Designing a nanobody against a bacterial EFTu/EF1A C-terminal domain protein

The target is a bacterial protein containing a translation elongation factor EFTu/EF1A C-terminal domain: MMKPEAIIHVRFLTTDEGGRKSPISGERYGCPVMVGSDGYDCRFVLSDILFELGKEYDIPIKFLNPNIAFQHLQVGTEISLWEGKTIGIGKVVKLISNEED

The starting binder is a nanobody: QVQLVESGGGLVQPGGSLRLSCAASGSLSRDYVYGWYRQAPGKQRELVAHISGYGFPYYADSVKGRFTISRDNAKNTVYLQMNSLKPEDTAVYYCNESDWWEVLLGYDGGGEYDSWGQGTQVTVSS

A model of the two together, with the target as the first chain:
Amino acid sequence: MMKPEAIIHVRFLTTDEGGRKSPISGERYGCPVMVGSDGYDCRFVLSDILFELGKEYDIPIKFLNPNIAFQHLQVGTEISLWEGKTIGIGKVVKLISNEED
Amino acid sequence: QVQLVESGGGLVQPGGSLRLSCAASGSLSRDYVYGWYRQAPGKQRELVAHISGYGFPYYADSVKGRFTISRDNAKNTVYLQMNSLKPEDTAVYYCNESDWWEVLLGYDGGGEYDSWGQGTQVTVSS
Repeated sequence: MMKPEAIIHVRFLTTDEGGRKSPISGERYGCPVMVGSDGYDCRFVLSDILFELGKEYDIPIKFLNPNIAFQHLQVGTEISLWEGKTIGIGKVVKLISNEED
Repeated sequence: QVQLVESGGGLVQPGGSLRLSCAASGSLSRDYVYGWYRQAPGKQRELVAHISGYGFPYYADSVKGRFTISRDNAKNTVYLQMNSLKPEDTAVYYCNESDWWEVLLGYDGGGEYDSWGQGTQVTVSS
């Protein structure tokens, strides 16, 4: 299990809100974390994934390019999750860097 | 195993441009990161640029603003547009496909492959 670099708090949009047609499930999942039009690819640091539409979760994540992501993210930053369209909205609740103080 | 074939290398004067292509034998996967690496004689291979499955690029500081990575999923091809070339860009350029997800999970999925092209020479000289 990889060490997470952030915890995000996210509500997944319902289908009627324009989100996914089905829950996120499986062994692995990742997508860009969006701040405005800028995307920062991430992976969920979890082994068994089931996220229901319309529900809120605290999700540990790791970034493809953490140095770039950390330049644009801080605790409280509003974000969305994106699969070519917005599928979730939320915020950064914790940053976990390698020895950041 | 996916095969990766680079093309577009050559000899160019300083300030010139080249476009490298990397053709994949199969569809480009959203789960993989595609990148360009380079290796000059006597130096270690270094990352030049990579692009995620959703199309978000990363560049090494030494090439930022001069090089552009892109992907064309319909053609199963990744490109590196190289502008304002300098002699220090002289190297063999390699295309790479990497399962970033397996690296994130600590290889529990088996570390199935990084795939590398055979390389294309770029020479920037007067």

Residues are numbered sequentially along each chain, not by an antibody scheme. All structures and binding effects here are computed rather than measured.

The site mixes nonpolar target residues (P32, M34, L64, I68, W82) with charged ones (R28, D41, R43, K62, E83). In the binder's CDR2 loop, Y54 and F56 lie against the target's P32 and W82, while H50 and S52 hydrogen-bond to its N65 and D41, respectively. In CDR3, W100, W101 and L104 gather around the target's R43, and D99 forms a salt bridge with its R28. Each variant is built on the best design so far, the working design, and is compared with it.

The replacement W100M leaves predicted affinity about the same. Tryptophan spans the target's D41, C42, R43, F63 and L64, whereas methionine keeps only L64, which binder V103 now also touches. The large ring appears dispensable, but the working design is unchanged.

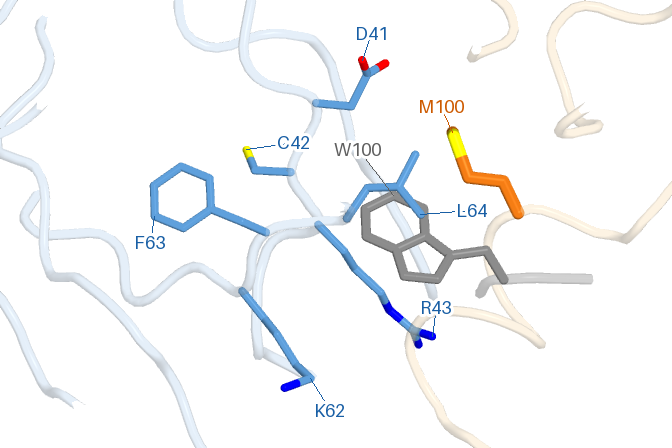
W100M beside target D41, R43 and L64, with the old side chain gray, the new one orange and target residues blue. These views use one predicted model apiece and draw its polar contacts as dashes; the text goes by what most predictions agree on, which may be fewer bonds.

S52T with L104P scores far below the working design. The serine had bonded to target D41 and the leucine had rested against R43 and K62, but the variant cannot be reliably placed on the target. Threonine's extra methyl may crowd its surroundings, or proline may distort CDR3.

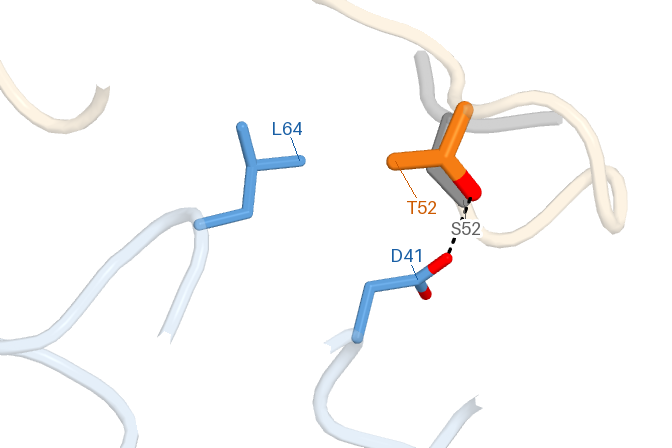
S52T with target D41 and L64.

With Y54R and F56I, predicted affinity falls sharply, and no dependable binding arrangement emerges. Both rings that covered target P32 and W82 are gone. Flat aromatic faces suit proline and tryptophan, so their loss is a plausible cause, though neither replacement can be singled out.

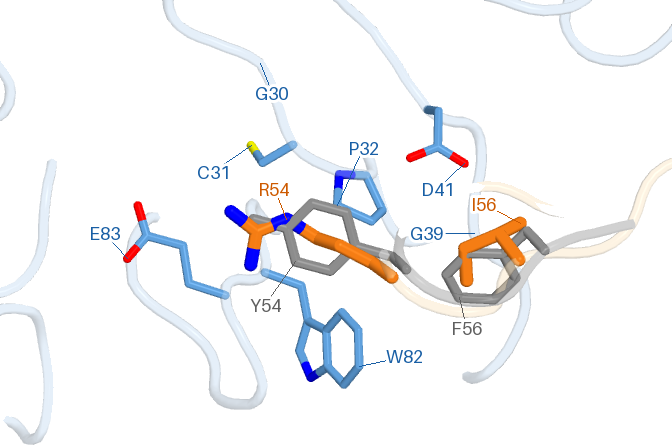
Y54R and F56I near target P32, W82 and E83.

W100F scores level with the working design and is not kept. Phenylalanine preserves the contacts with target D41, C42, R43 and L64 but misses F63, while binder V103 gains L64. A smaller hydrophobic side chain again seems sufficient.

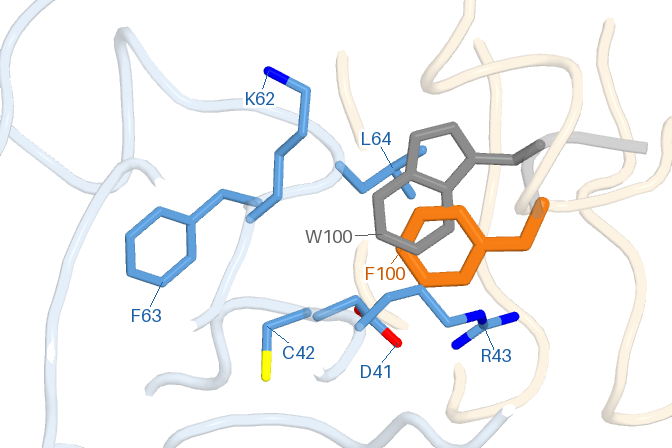
W100F among target D41, C42, R43 and L64.

Y54G together with V103F is predicted to destabilize the complex severely, leaving its geometry uncertain. Glycine removes the ring that met target P32, W82 and E83, and may loosen the backbone. The valine had no consistent target contact to lose.

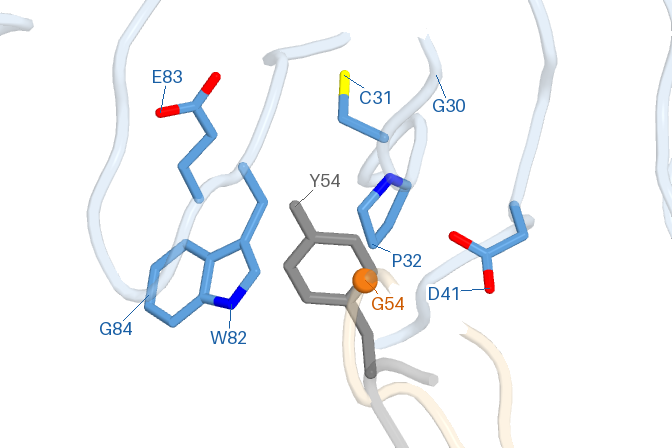
Y54G facing target P32, W82 and E83.

V103F alone makes little difference to predicted affinity and is set aside. Neither side chain holds a lasting contact with the target. This points to Y54G as the likely source of the previous collapse.

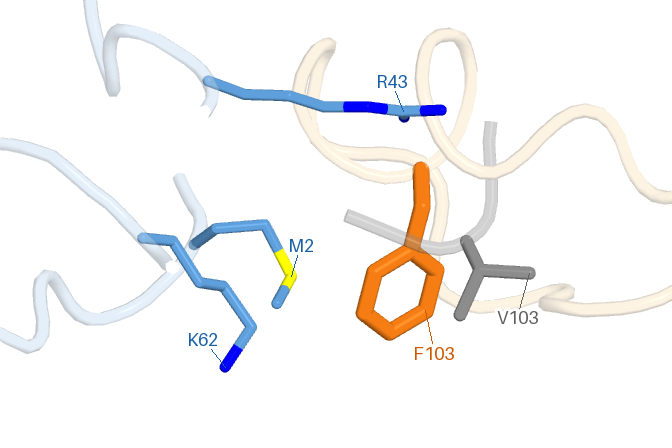
V103F with target M2, R43 and K62.

R30K, in CDR1, scores about even with the working design, which stays in place. The replacement preserves a positive charge at a position that does not steadily engage the target. Binder W100 loses touch with target D41 at no evident cost.

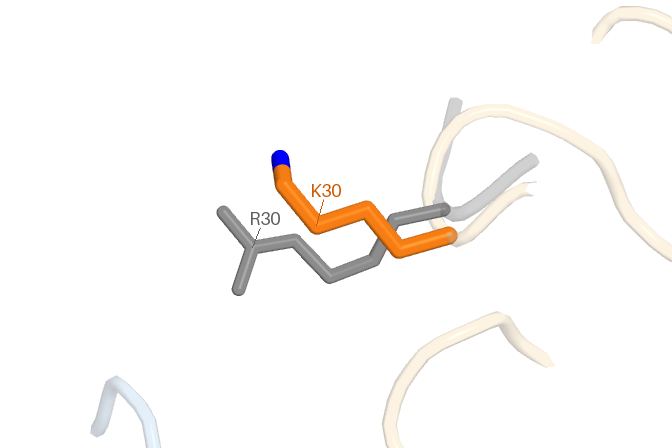
R30K, with no target residue near enough to draw.

When Y58W is paired with W100M, the modelled interface improves, and this becomes the working design. The new tryptophan meets target N65 and I68, as tyrosine did. Methionine reaches D41, C42, R43 and L64 this time, and binder V103 joins it at L64. Since W100M alone was neutral, the gain probably depends on the broader ring at 58, by itself or in concert with methionine.

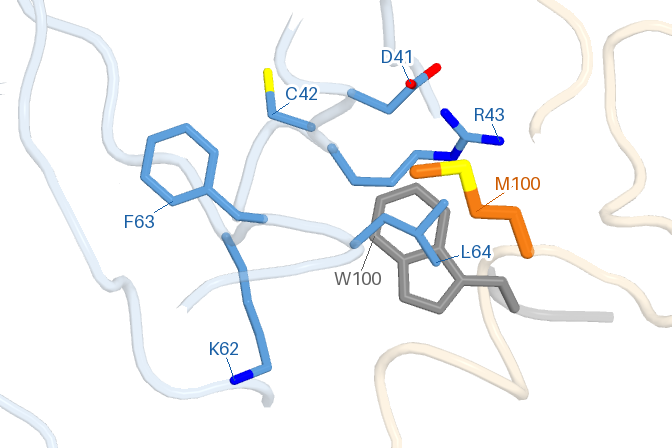
W100M against target D41, C42, R43 and L64.

Y54R with L104I scores below the new working design. Arginine forms a salt bridge with target E83 and a hydrogen bond to the G30 backbone, but gives up W82. Isoleucine touches K62 and P66, where leucine had covered M2, R43 and K62 through L64. Binder V103 and L105 gain backbone hydrogen bonds, yet H50 and W58 both part from target N65. The binder seems to shift, with the new polar bonds failing to repay what is lost.

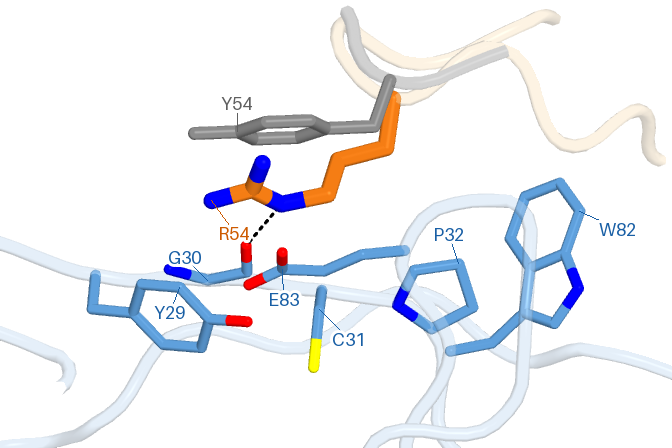
Y54R near target G30, P32, W82 and E83, with the old binder laid onto the new pose.

S52G with L104I is predicted to stabilize the complex, and both are carried forward. Glycine gives up the hydrogen bond to target D41 and only grazes it. Isoleucine trades target M2 for C42 while retaining R43, K62, F63 and L64, so its branching near the backbone may fit this surface better. Elsewhere, binder D31 pairs with target R43, and binder Y54 and L105 reach G84 and K62, respectively. This variant alone cannot divide the credit.

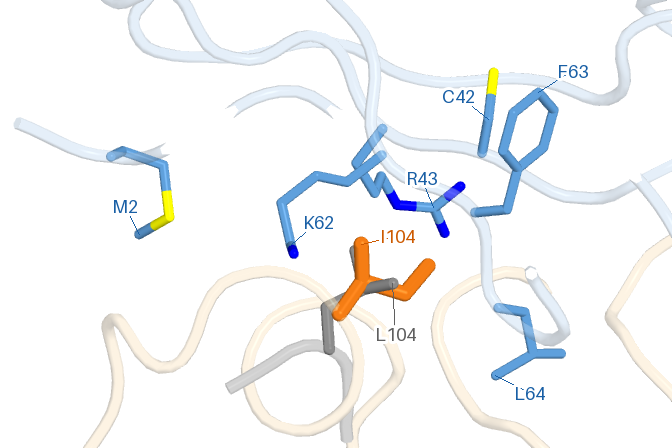
L104I among target C42, R43, K62, F63 and L64.

Under the reversions M100W and I104L, the modelled interface deteriorates badly. Tryptophan gains target C42 and F63 but loses D41, and leucine withdraws from C42, F63 and L64 to sit by M2, R43 and K62. The salt bridge from binder D31 also goes. Tryptophan and methionine were interchangeable earlier, which makes position 104 the likelier cause, though the two may compete for the same surface.

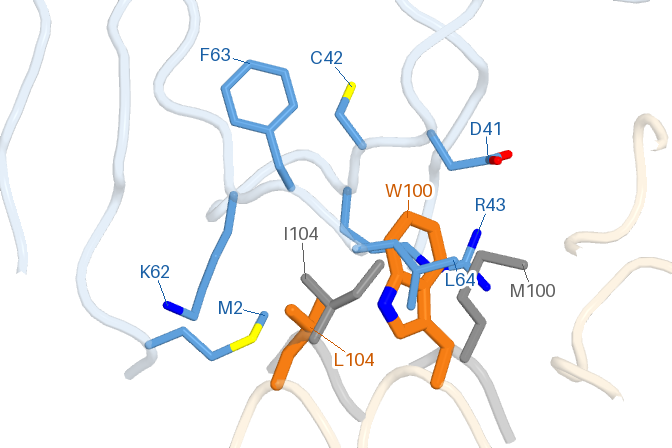
M100W and I104L around target C42, R43, F63 and L64.

Y54I plus L105F scores far below the working design. Isoleucine still meets target P32, W82 and E83 but not G84, while phenylalanine adds M2 and V45 to leucine's R43 and K62. Binder H50 and W58 no longer lean on target N65, and D31 loses its salt bridge. Every variant lacking Y54 has fared poorly, suggesting that its ring matters, although each carried a second replacement.

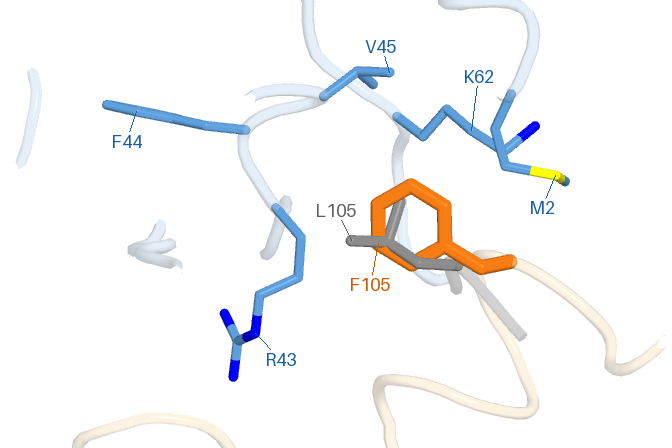
L105F beside target M2, R43, V45 and K62.

With Y107H and D108E, predicted affinity holds roughly steady, and neither is adopted. Histidine drops tyrosine's contact with target M2, and neither acid at 108 engages the target consistently. Changes elsewhere may cancel out: binder E102 gains a salt bridge to target R28 as binder D31 loses its own to R43.

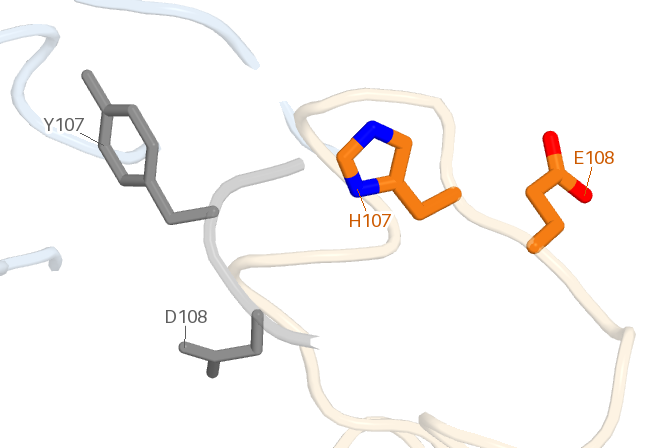
Y107H and D108E, with the old binder laid onto the new pose and no target residue near enough to draw.

M100D combined with W101Q is predicted to destabilize the complex greatly. Both new side chains engage target R43, aspartate through a salt bridge and glutamine through a hydrogen bond. However, methionine's contacts with D41 and L64 disappear, as do tryptophan's with R28 and Y29. Covering this surface apparently matters more than matching the arginine's charge.

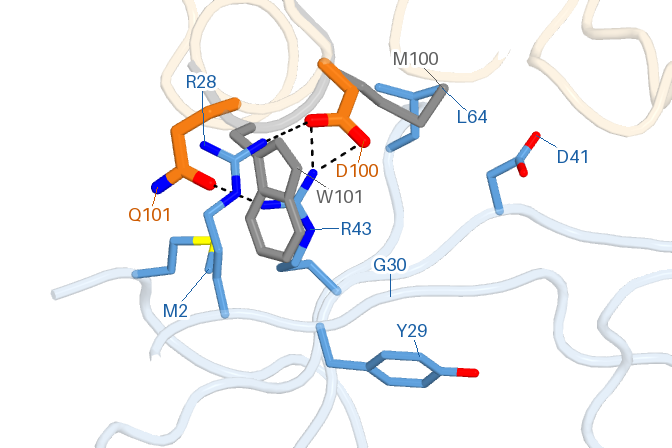
M100D and W101Q near target R28, D41, R43 and L64.

On the reversion G52S, predicted affinity rises, giving a new working design. Serine restores the hydrogen bond to target D41 that glycine, lacking a hydroxyl, did not make. Binder W101 adds contact with target G30 and a backbone hydrogen bond to R43, and binder E102 pairs with R28, although the D31 salt bridge is among the losses. This design differs from the Y58W and W100M variant only by L104I, so isoleucine appears to have driven the earlier gain despite the glycine.

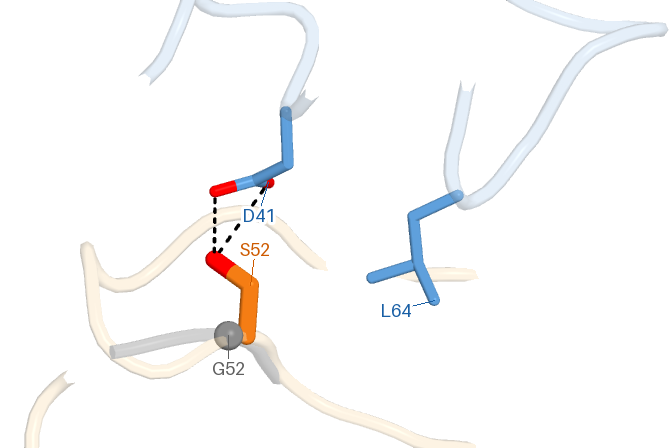
G52S beside target D41 and L64.

M100K makes the modelled interface deteriorate sharply. Lysine keeps target L64 but loses D41 instead of pairing with that acid, and binder D99 and W101 both let go of target R28. Tryptophan, phenylalanine and methionine have each been tolerated here, so the likely problem is burying a charge near the target's L64 and R43.

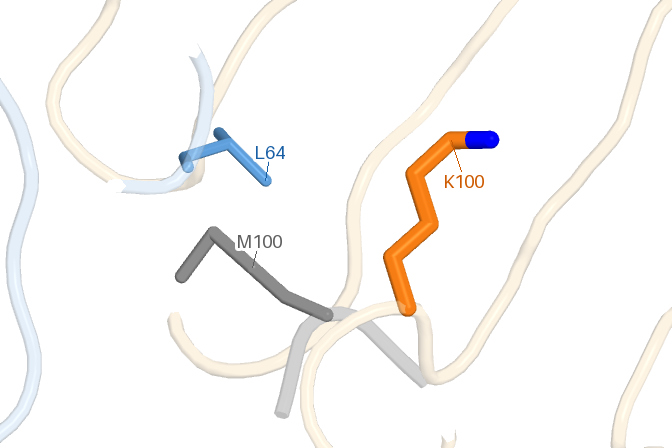
M100K by target L64, with the old binder laid onto the new pose.

S52F with W101N scores far below the working design and yields no trustworthy model of the complex. Phenylalanine puts bulk where a small hydroxyl bonded to target D41, while asparagine removes the ring that lay along R28, G30 and R43. Either could be responsible.

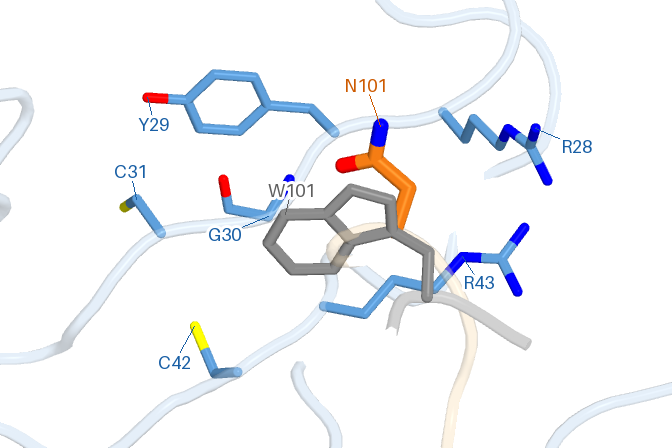
W101N near target R28, G30 and R43.

With E102V and I104V, predicted affinity falls steeply. Valine at 102 forfeits glutamate's salt bridges to target R28 and R43, and valine at 104 loses C42 while holding its other neighbours. Binder D99's salt bridge and W101's backbone hydrogen bond also vanish. The broken polar network looks like the larger loss, but neither replacement was tried alone.

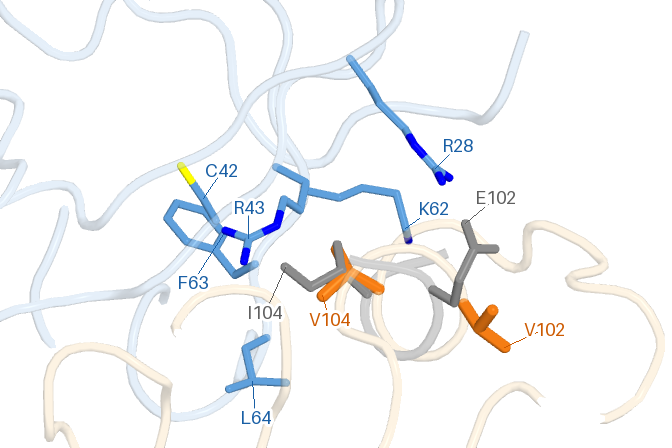
E102V and I104V with target R28, C42, R43 and L64.

The best design overall carries Y58W, W100M and L104I, scores far above the start and has a confidently predicted interface: QVQLVESGGGLVQPGGSLRLSCAASGSLSRDYVYGWYRQAPGKQRELVAHISGYGFPWYADSVKGRFTISRDNAKNTVYLQMNSLKPEDTAVYYCNESDMWEVILGYDGGGEYDSWGQGTQVTVSS

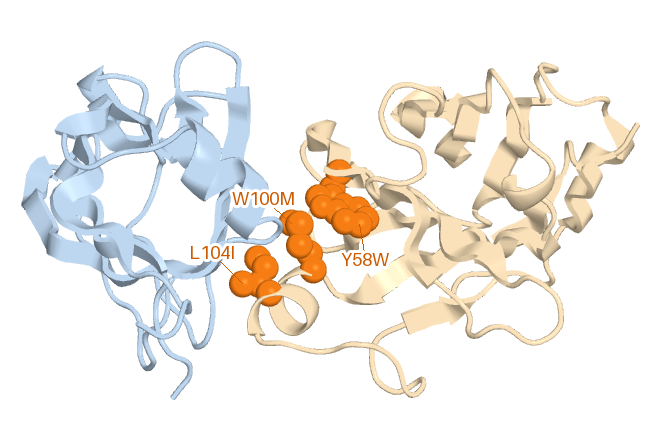
The whole final complex, with the target pale blue, the binder pale orange and side chains that differ from the start as orange spheres.

In the binder's CDR2, the predictions favor aromatic rings at 54 and 56 over the target's P32 and W82, tryptophan at 58 against N65 and I68, and a small serine at 52 bonded to D41. Binder H50 bonds to target N65, though it was never varied.

In CDR3, they favor an uncharged, hydrophobic residue at 100 beside target L64, tryptophan at 101 along R28 and R43, and isoleucine at 104 reaching from C42 to L64. Acids at binder positions 99 and 102 complement the target's arginines, while positions 30, 103, 107 and 108 tolerate the replacements tried. The changes to avoid are a charge at 100, loss of serine at 52 and, on the evidence of paired replacements, giving up the interface rings at 54, 56 and 101, even for a new salt bridge or hydrogen bond.